A protein surface built mostly from loops poses an awkward chemical problem. This site, on a peptidase inhibitor family I36 protein from an unclassified Streptomyces, mixes flexible arginines and acidic groups with glycines, which leave backbone exposed, and a few nonpolar side chains. A binder has to make up for the water it strips from each polar group it covers. All structures and binding effects here are computed predictions, not measurements.

The target, possibly one domain of the full protein: MSGCGPGAPTSDDYECSDEYVCLYGGHAGRGATFSTHDAVSGLRAVGFDDRARSAFNSTSEDRCLYQNENFGGEWRLVEPGETGDLTGESDRAVSSLRPEPEGGR

The starting design, an 89-residue minibinder: GGGSLLPLSPKEEAMMRRFIKLIDKRVAKLRAQPSVDEIYDVYYKEANELMAKAEATGSEEVANRVDVMFYDGFLEVVAEQKAAEAAAQ

In silico complex, binder last:
């Protein structure tokens, strides 16, 4: 009998074009999605400021997700191929992102 | 993703019918804006308010669907406005 007990989705909901970083408005790659292969200095302009709850870095480079616009404030690294929920202070707090710059910040 | 949206319970279906009306009104508000920049600003404010309501239902599935529906409406309005601005030049 289907529906008895909790069932996880049958597949990962993460979808992201190759060489893009994808941000998701819900957990586990769900909800509204914004994707980019370039730096984004202000997610407000694309409707995604303070909205991301999960991410998928489908690029070959580390990506830094920043709490403030213009790559400012606290930040979190998302490694190539990494998927997952943004937790703690990163949850619904990202305002800009870019490839990890020289110097690791 | 490799998956579809999860099924909604009958209670969640009733919630979604109400949210669809709220989304329609908010998309109409976006269409009334005179520029893409103003559409972005209004979307930010309206999405925050709408998502607070959706999350207050306690249903992650309702919240995800509301998020997707309003964002899709926002993208459609932006595309329409960009086309209109291009035609006016």
């Amino acid at each position: 009998m289907s529906g008895c007990g909790p069932g996880a989705p049958t597949s990962d909901d993460y979808e992201c074009s190759d060489e893009y970083v994808c941000l998701y408005g819900g957990h586990a790659g769900r909800g509204a999605t914004f994707s980019t292969h370039d730096a984004v200095s202000g997610l407000r302009a694309v409707g995604f400021d303070d909205r991301a709850r999960s991410a998928f870095n489908s690029t070959s480079e580390d990506r830094c997700l920043y709490q403030n616009e213009n790559f400012g404030g606290e930040w979190r690294l998302v490694e190539p191929g990494e998927t997952g929920d943004l937790t703690g202070e990163s949850d619904r707090a990202v305002s800009s992102l870019r490839p990890e710059p020289e110097g690791g910040r | 993703g490799g998956g579809s949206l999860l099924p909604l319970s009958p209670k969640e279906e009733a919630m979604m019918r109400r949210f669809i009306k709220l989304i329609d009104k908010r998309v109409a508000k976006l269409r009334a804006q005179p520029s893409v920049d103003e559409i972005y600003d209004v979307y930010y404010k309206e999405a925050n308010e709408l998502m607070a309501k959706a999350e207050a239902t306690g249903s992650e599935e309702v919240a995800n669907r509301v998020d997707v529906m309003f964002y899709d409406g926002f993208l459609e309005v932006v595309a329409e406005q960009k086309a209109a601005e291009a035609a006016a030049q």

Each trial makes substitutions in the binder and is compared with the incumbent, the best design so far.

## Trial 1: A47Q and D67L

A47Q and D67L are scored together, and the predicted verdict is a heavy loss. Binder A47, in helix 2, only grazes target R51. D67, in helix 3, forms a salt bridge with that arginine and hydrogen-bonds to the backbone of target A32. Leucine can do neither, a plausible cause, although the bulkier glutamine may contribute. The variant has no reliable placement on the target.

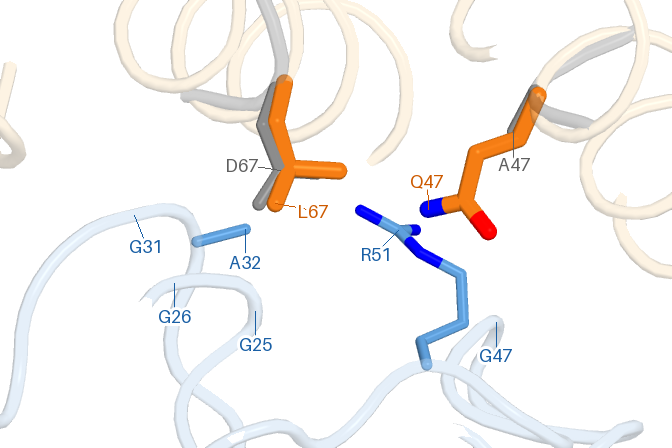
D67L and A47Q overlaid on the incumbent's pose near target A32, G47 and R51, with old side chains gray, new ones orange and target residues blue. Dashes in these pictures mark polar contacts in a single prediction; a bond that most other predictions lack is treated as absent in the text.

## Trial 2: E55T

With E55T, modelled binding drops sharply. Binder E55 reaches from helix 2 to form a salt bridge with target R92. Threonine is short, uncharged and less suited to a helix, so it probably cannot stand in. No convincing complex emerges.

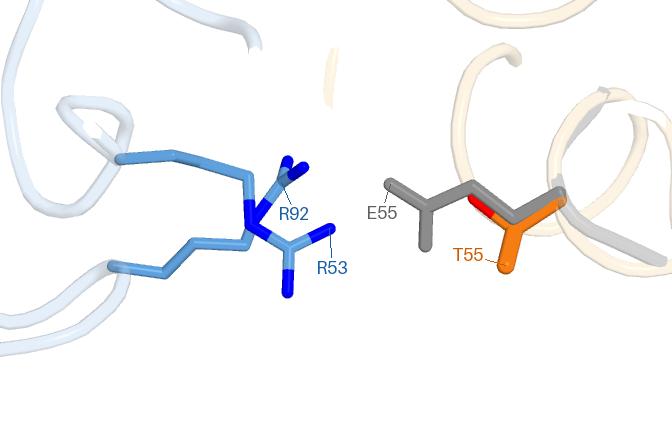
E55T overlaid on the incumbent's pose, with target R53 and R92.

## Trial 3: N64Q

For N64Q, the computed call is much worse. Binder N64, in helix 3, brushes target G26, R30 and G31. Glutamine keeps the amide and adds one methylene, which might crowd this loop. The variant's position is uncertain, however, and such light contacts do not explain so large an effect.

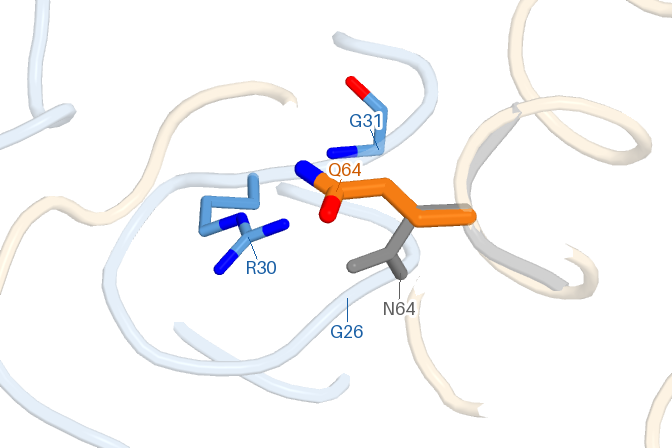
N64Q overlaid on the incumbent's pose, with target G26, R30 and G31.

## Trial 4: G1A and Y44F

Relative to the incumbent, G1A with Y44F is predicted to strongly disfavor complex formation. Binder G1 has no lasting contact, while Y44, in helix 2, rests against target R44 and D49. Phenylalanine keeps the ring but removes its hydroxyl from these polar surroundings. The variant does not settle on the target, and this trial cannot separate the two substitutions.

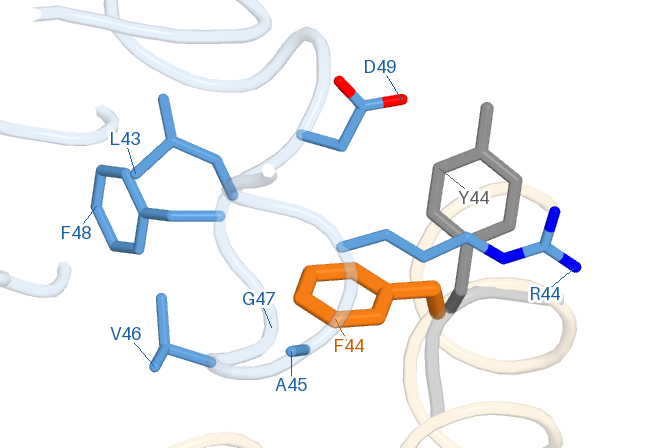
Y44F overlaid on the incumbent's pose, with the target stretch from L43 to D49.

## Trial 5: D41L

Expected affinity after D41L stands far below the incumbent's. Binder D41, in helix 2, pairs with target R44. Leucine branches much as aspartate does but has no charge, so it likely leaves the arginine without a partner. No dependable binding geometry is found.

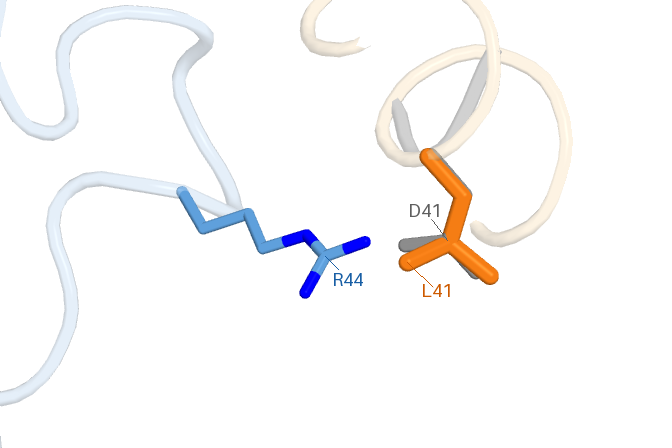
D41L overlaid on the incumbent's pose, with target R44.

## Trial 6: E60R and N64H

It would seem that E60R with N64H leaves predicted affinity much lower. Binder E60, in helix 3, hydrogen-bonds to target H27. Arginine reverses its charge near target R30, while histidine puts a ring where N64 skims the loop. Either could be responsible, and the resulting complex is too uncertain to say which.

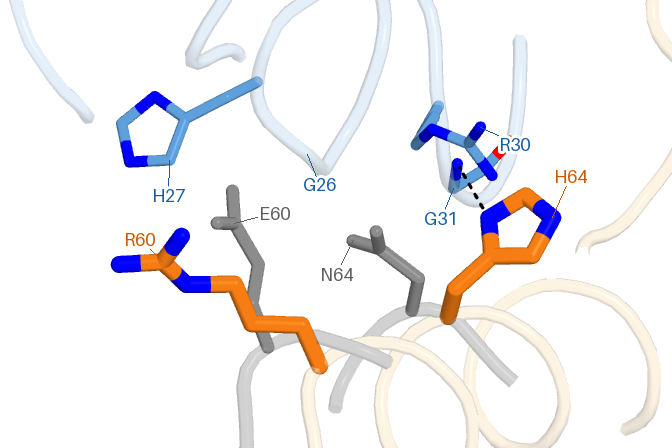
N64H and E60R, with target G26, H27, R30 and G31.

## Trial 7: D67N and F74P

Scoring D67N with F74P gives a predicted verdict of a large loss. Asparagine at binder position 67 could still hydrogen-bond to target A32, but cannot form the salt bridge with R51. Proline removes the F74 ring that covers target V46 and G47, and may distort helix 3. With both changes present and no trustworthy placement, the blame cannot be divided.

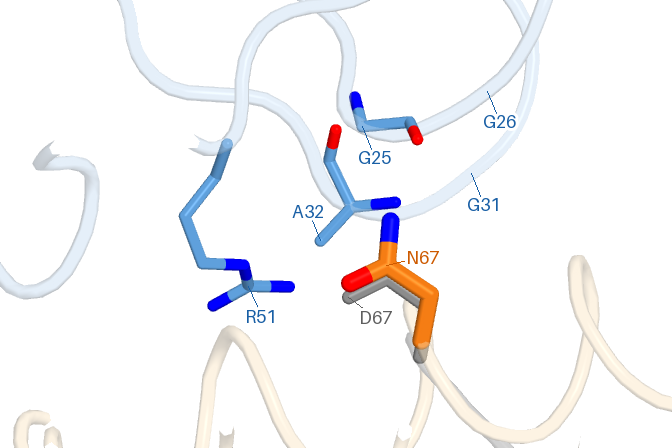
D67N overlaid on the incumbent's pose, with target G31, A32 and R51.

## Trial 8: G2R and E61Q

When G2R and E61Q are tried, computed binding falls steeply. Binder G2, in the N-terminal loop, lightly touches target E15, and E61, in helix 3, has no regular partner. An arginine near a glutamate looks attractive, yet no well-defined complex forms. Lost flexibility or added positive charge might matter, but the contacts do not say.

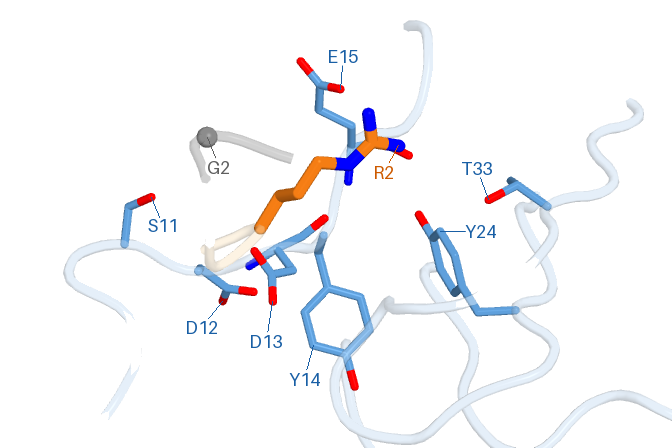
G2R overlaid on the incumbent's pose, with target D13, E15 and T33.

## Trial 9: E61R

The modelled call on E61R alone is far worse, with the binder's position left unresolved. Binder E61 has no steady contact to lose. Both replacements so far remove its negative charge, so longer-range attraction to the target's arginines is one possible explanation.

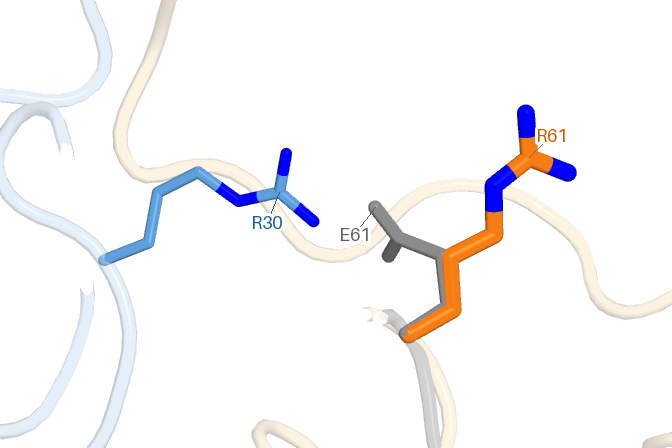
E61R overlaid on the incumbent's pose, with target R30.

## Trial 10: Y71F

Compared with the incumbent, Y71F is predicted to favor complex formation. Binder Y71, in helix 3, lies against target A32 and F48 and hydrogen-bonds to the V46 backbone. Phenylalanine gives up that bond, keeps the other contacts and adds target G47. A plain ring may sit better on this largely nonpolar patch, with no hydroxyl to desolvate.

Helix 2 adjusts too. The backbone of binder D37 hydrogen-bonds to target R44, which binder Y40 now also touches. Binder Y44 trades target R44 for D50, and binder Y43 loses its hydrogen bond to target R51. Y71F is carried forward.

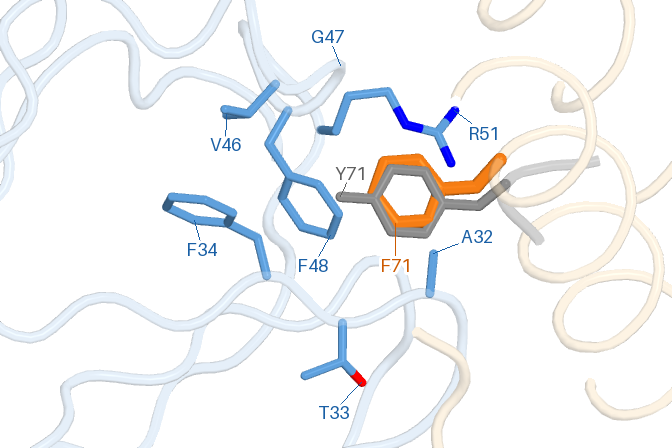
Y71F, with target A32, V46, G47 and F48.

## Trial 11: Y44F

Predicted affinity after Y44F lies well below that of the new incumbent. Binder Y44 now leans on target D49 and D50 and hydrogen-bonds to D50. Only the hydroxyl is removed, yet the variant finds no secure placement, which suggests that this group is an anchor. The same substitution can have opposite effects at two positions, depending on what surrounds the ring.

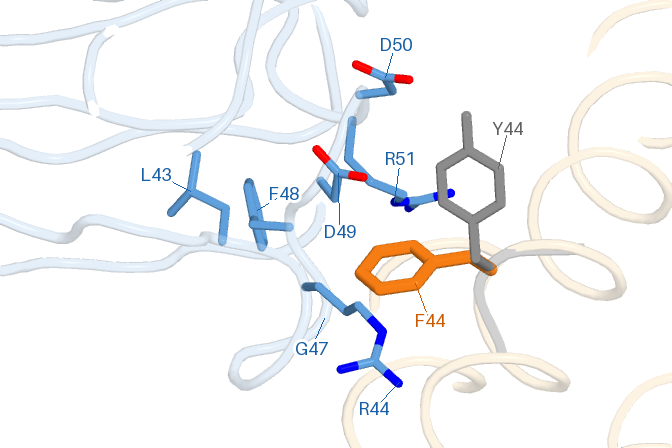
Y44F overlaid on the incumbent's pose, with target R44, D49, D50 and R51.

## Trial 12: Y40P and M51E

Y40P with M51E appears to leave modelled affinity higher. Both lie in helix 2. Binder M51 only skims target R51 and R92, whereas glutamate forms salt bridges with both, a natural match for this basic patch. At binder position 40, proline keeps the tyrosine's contact with target R44 but gives up A45.

Binder Y44 also shifts, leaving target D50 to lie against R44 and hydrogen-bond to the backbone of L43 and R44. The bond from binder D37 disappears. The gain could come from the new charge pairing, the reseated tyrosine or both, so neither substitution gets sole credit. Both join the incumbent.

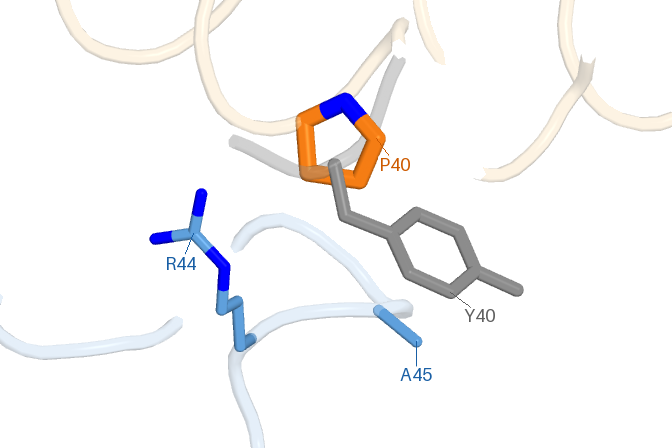
Y40P, with target R44 and A45.

## Trial 13: F71Y

F71Y is scored, and the computed verdict is a severe loss. Binder F71 sits against target A32, G47 and F48, and with the hydroxyl restored the complex is no longer well defined. This agrees with trial 10: the patch seems to prefer a wholly nonpolar ring.

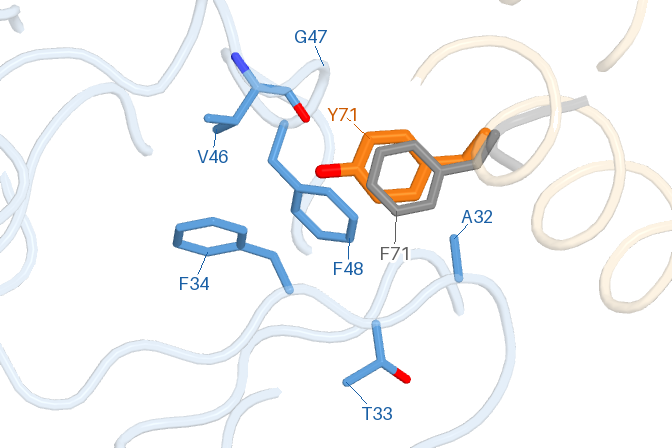
F71Y overlaid on the incumbent's pose, with target A32, V46, G47 and F48.

## Trial 14: Y44F

Y44F is tried on the current incumbent, and predicted binding drops a long way. Binder Y44 is now nestled against target R44, G47, D49 and R51, with backbone hydrogen-bond partners at L43, R44, G47, F48 and D49. Phenylalanine offers that loop no polar group, which probably explains why no clear placement survives.

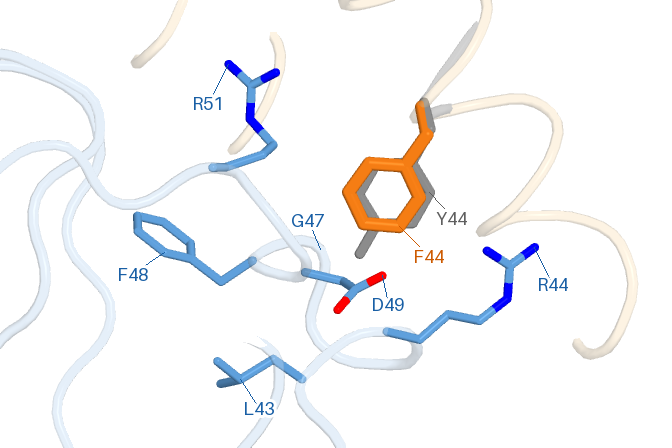
Y44F overlaid on the incumbent's pose, with target L43, R44, G47, F48, D49 and R51.

## Trial 15: S4A and E61W

For S4A with E61W, the predicted call is markedly worse. Binder S4, in the N-terminal loop, hydrogen-bonds to the backbone of target D13, and alanine lacks the hydroxyl to do so. Tryptophan adds bulk and again removes the charge of binder E61, which still has no steady partner. The variant cannot be placed reliably, and either change may be the cause.

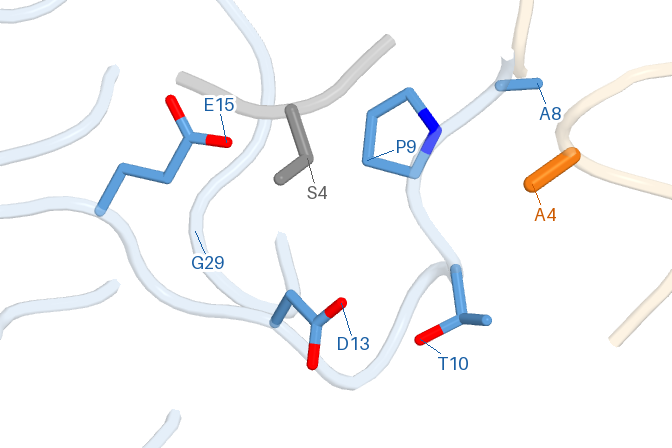
S4A overlaid on the incumbent's pose, with target D13, E15 and G29.

## Trial 16: L6Y and Y44L

Against the incumbent, L6Y with Y44L is expected to strongly disfavor the complex. Tyrosine at binder position 6 keeps the leucine's contact with target R30 and adds a hydrogen bond to D13. The backbone of binder S4 gains a bond to target R30, and binder D67 touches target G25.

Leucine at binder position 44, however, retains only target R51 and loses all the tyrosine's hydrogen bonds. Given the Y44F results, that probably outweighs the new contacts, though L6Y is never tested alone.

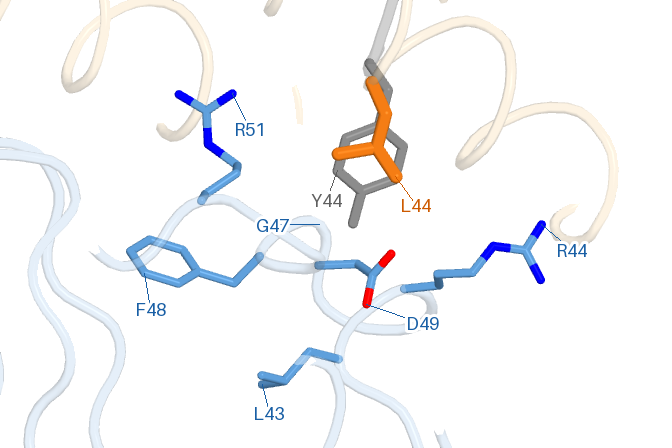
Y44L, with target L43, R44, G47, F48, D49 and R51.

## Trial 17: P7A

Computed affinity after P7A stands far beneath the incumbent's, and the binding geometry is in doubt. Binder P7 makes no persistent contact, so contacts do not account for this. Its ring restricts the backbone and may help orient the N-terminal loop toward the target.

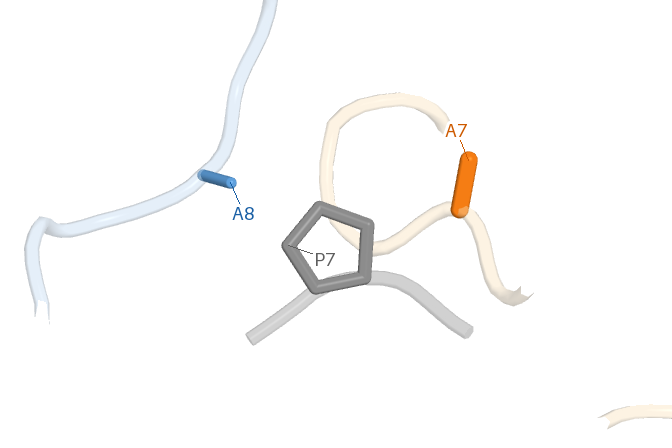
P7A overlaid on the incumbent's pose, with target A8.

## Trial 18: G1A and S4N

It would seem that G1A with S4N raises predicted affinity. Binder G1 merely brushes target T33, whereas A1 forms a backbone-to-backbone hydrogen bond with that strand residue. Binder N4 exchanges the serine's bond to target D13 for one from its own backbone to R30, and binder D67 gains close contact with target A32. Because the new bonds use the binder's backbone, the benefit may lie in the loop's shape. The substitutions are not separated, and both are kept.

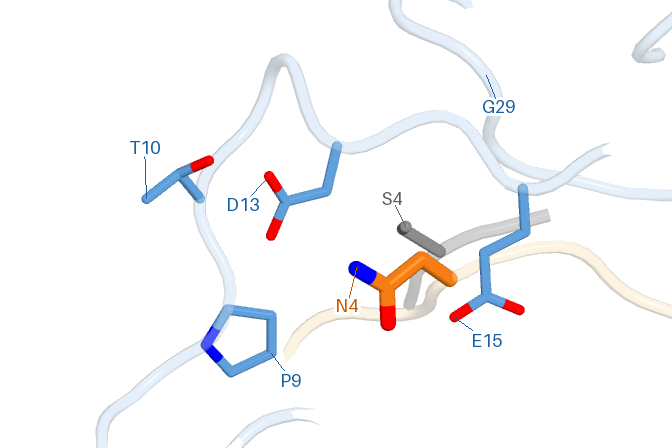
S4N, with target D13, E15 and G29.

## The final design

The best design overall carries G1A, S4N, Y40P, M51E and Y71F. It is predicted to bind far better than the start, with a confidently modelled interface.

Its sequence: AGGNLLPLSPKEEAMMRRFIKLIDKRVAKLRAQPSVDEIPDVYYKEANELEAKAEATGSEEVANRVDVMFFDGFLEVVAEQKAAEAAAQ

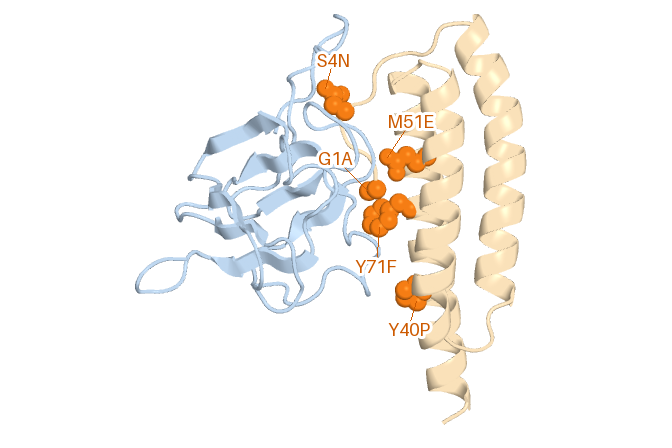
The final complex, with the target pale blue, the binder pale orange and side chains that differ from the start as orange spheres.

## What this target wants

The predictions favor acidic side chains facing the target's arginines. In the final model, binder D41 pairs with R44, E51 with R51, R53 and R92, E55 with R53, and D67 with R51. Binder D67 also hydrogen-bonds to the target's A32 backbone, and binder E60 to target H27.

They also favor aromatic rings matched to their surroundings. Binder position 44 needs tyrosine, whose hydroxyl can engage the backbone of the target's L43 to D49 loop. Position 71 does better with phenylalanine against target A32, G47 and F48, with binder Y43 and F74 covering the adjoining surface.

Near target G31, binder N64 and V68 make close contact, and larger residues at position 64 appear only in poorly ranked variants. The N-terminal loop contributes through backbone hydrogen bonds from binder A1, G3 and N4 to target R30, G31 and T33, while binder L6 rests on R30.

The predictions argue against neutralizing or reversing the interface acids, removing the hydroxyl at binder position 44, or adding one at 71. They also caution against treating binder P7 and E61 as free to change simply because neither holds on to the target.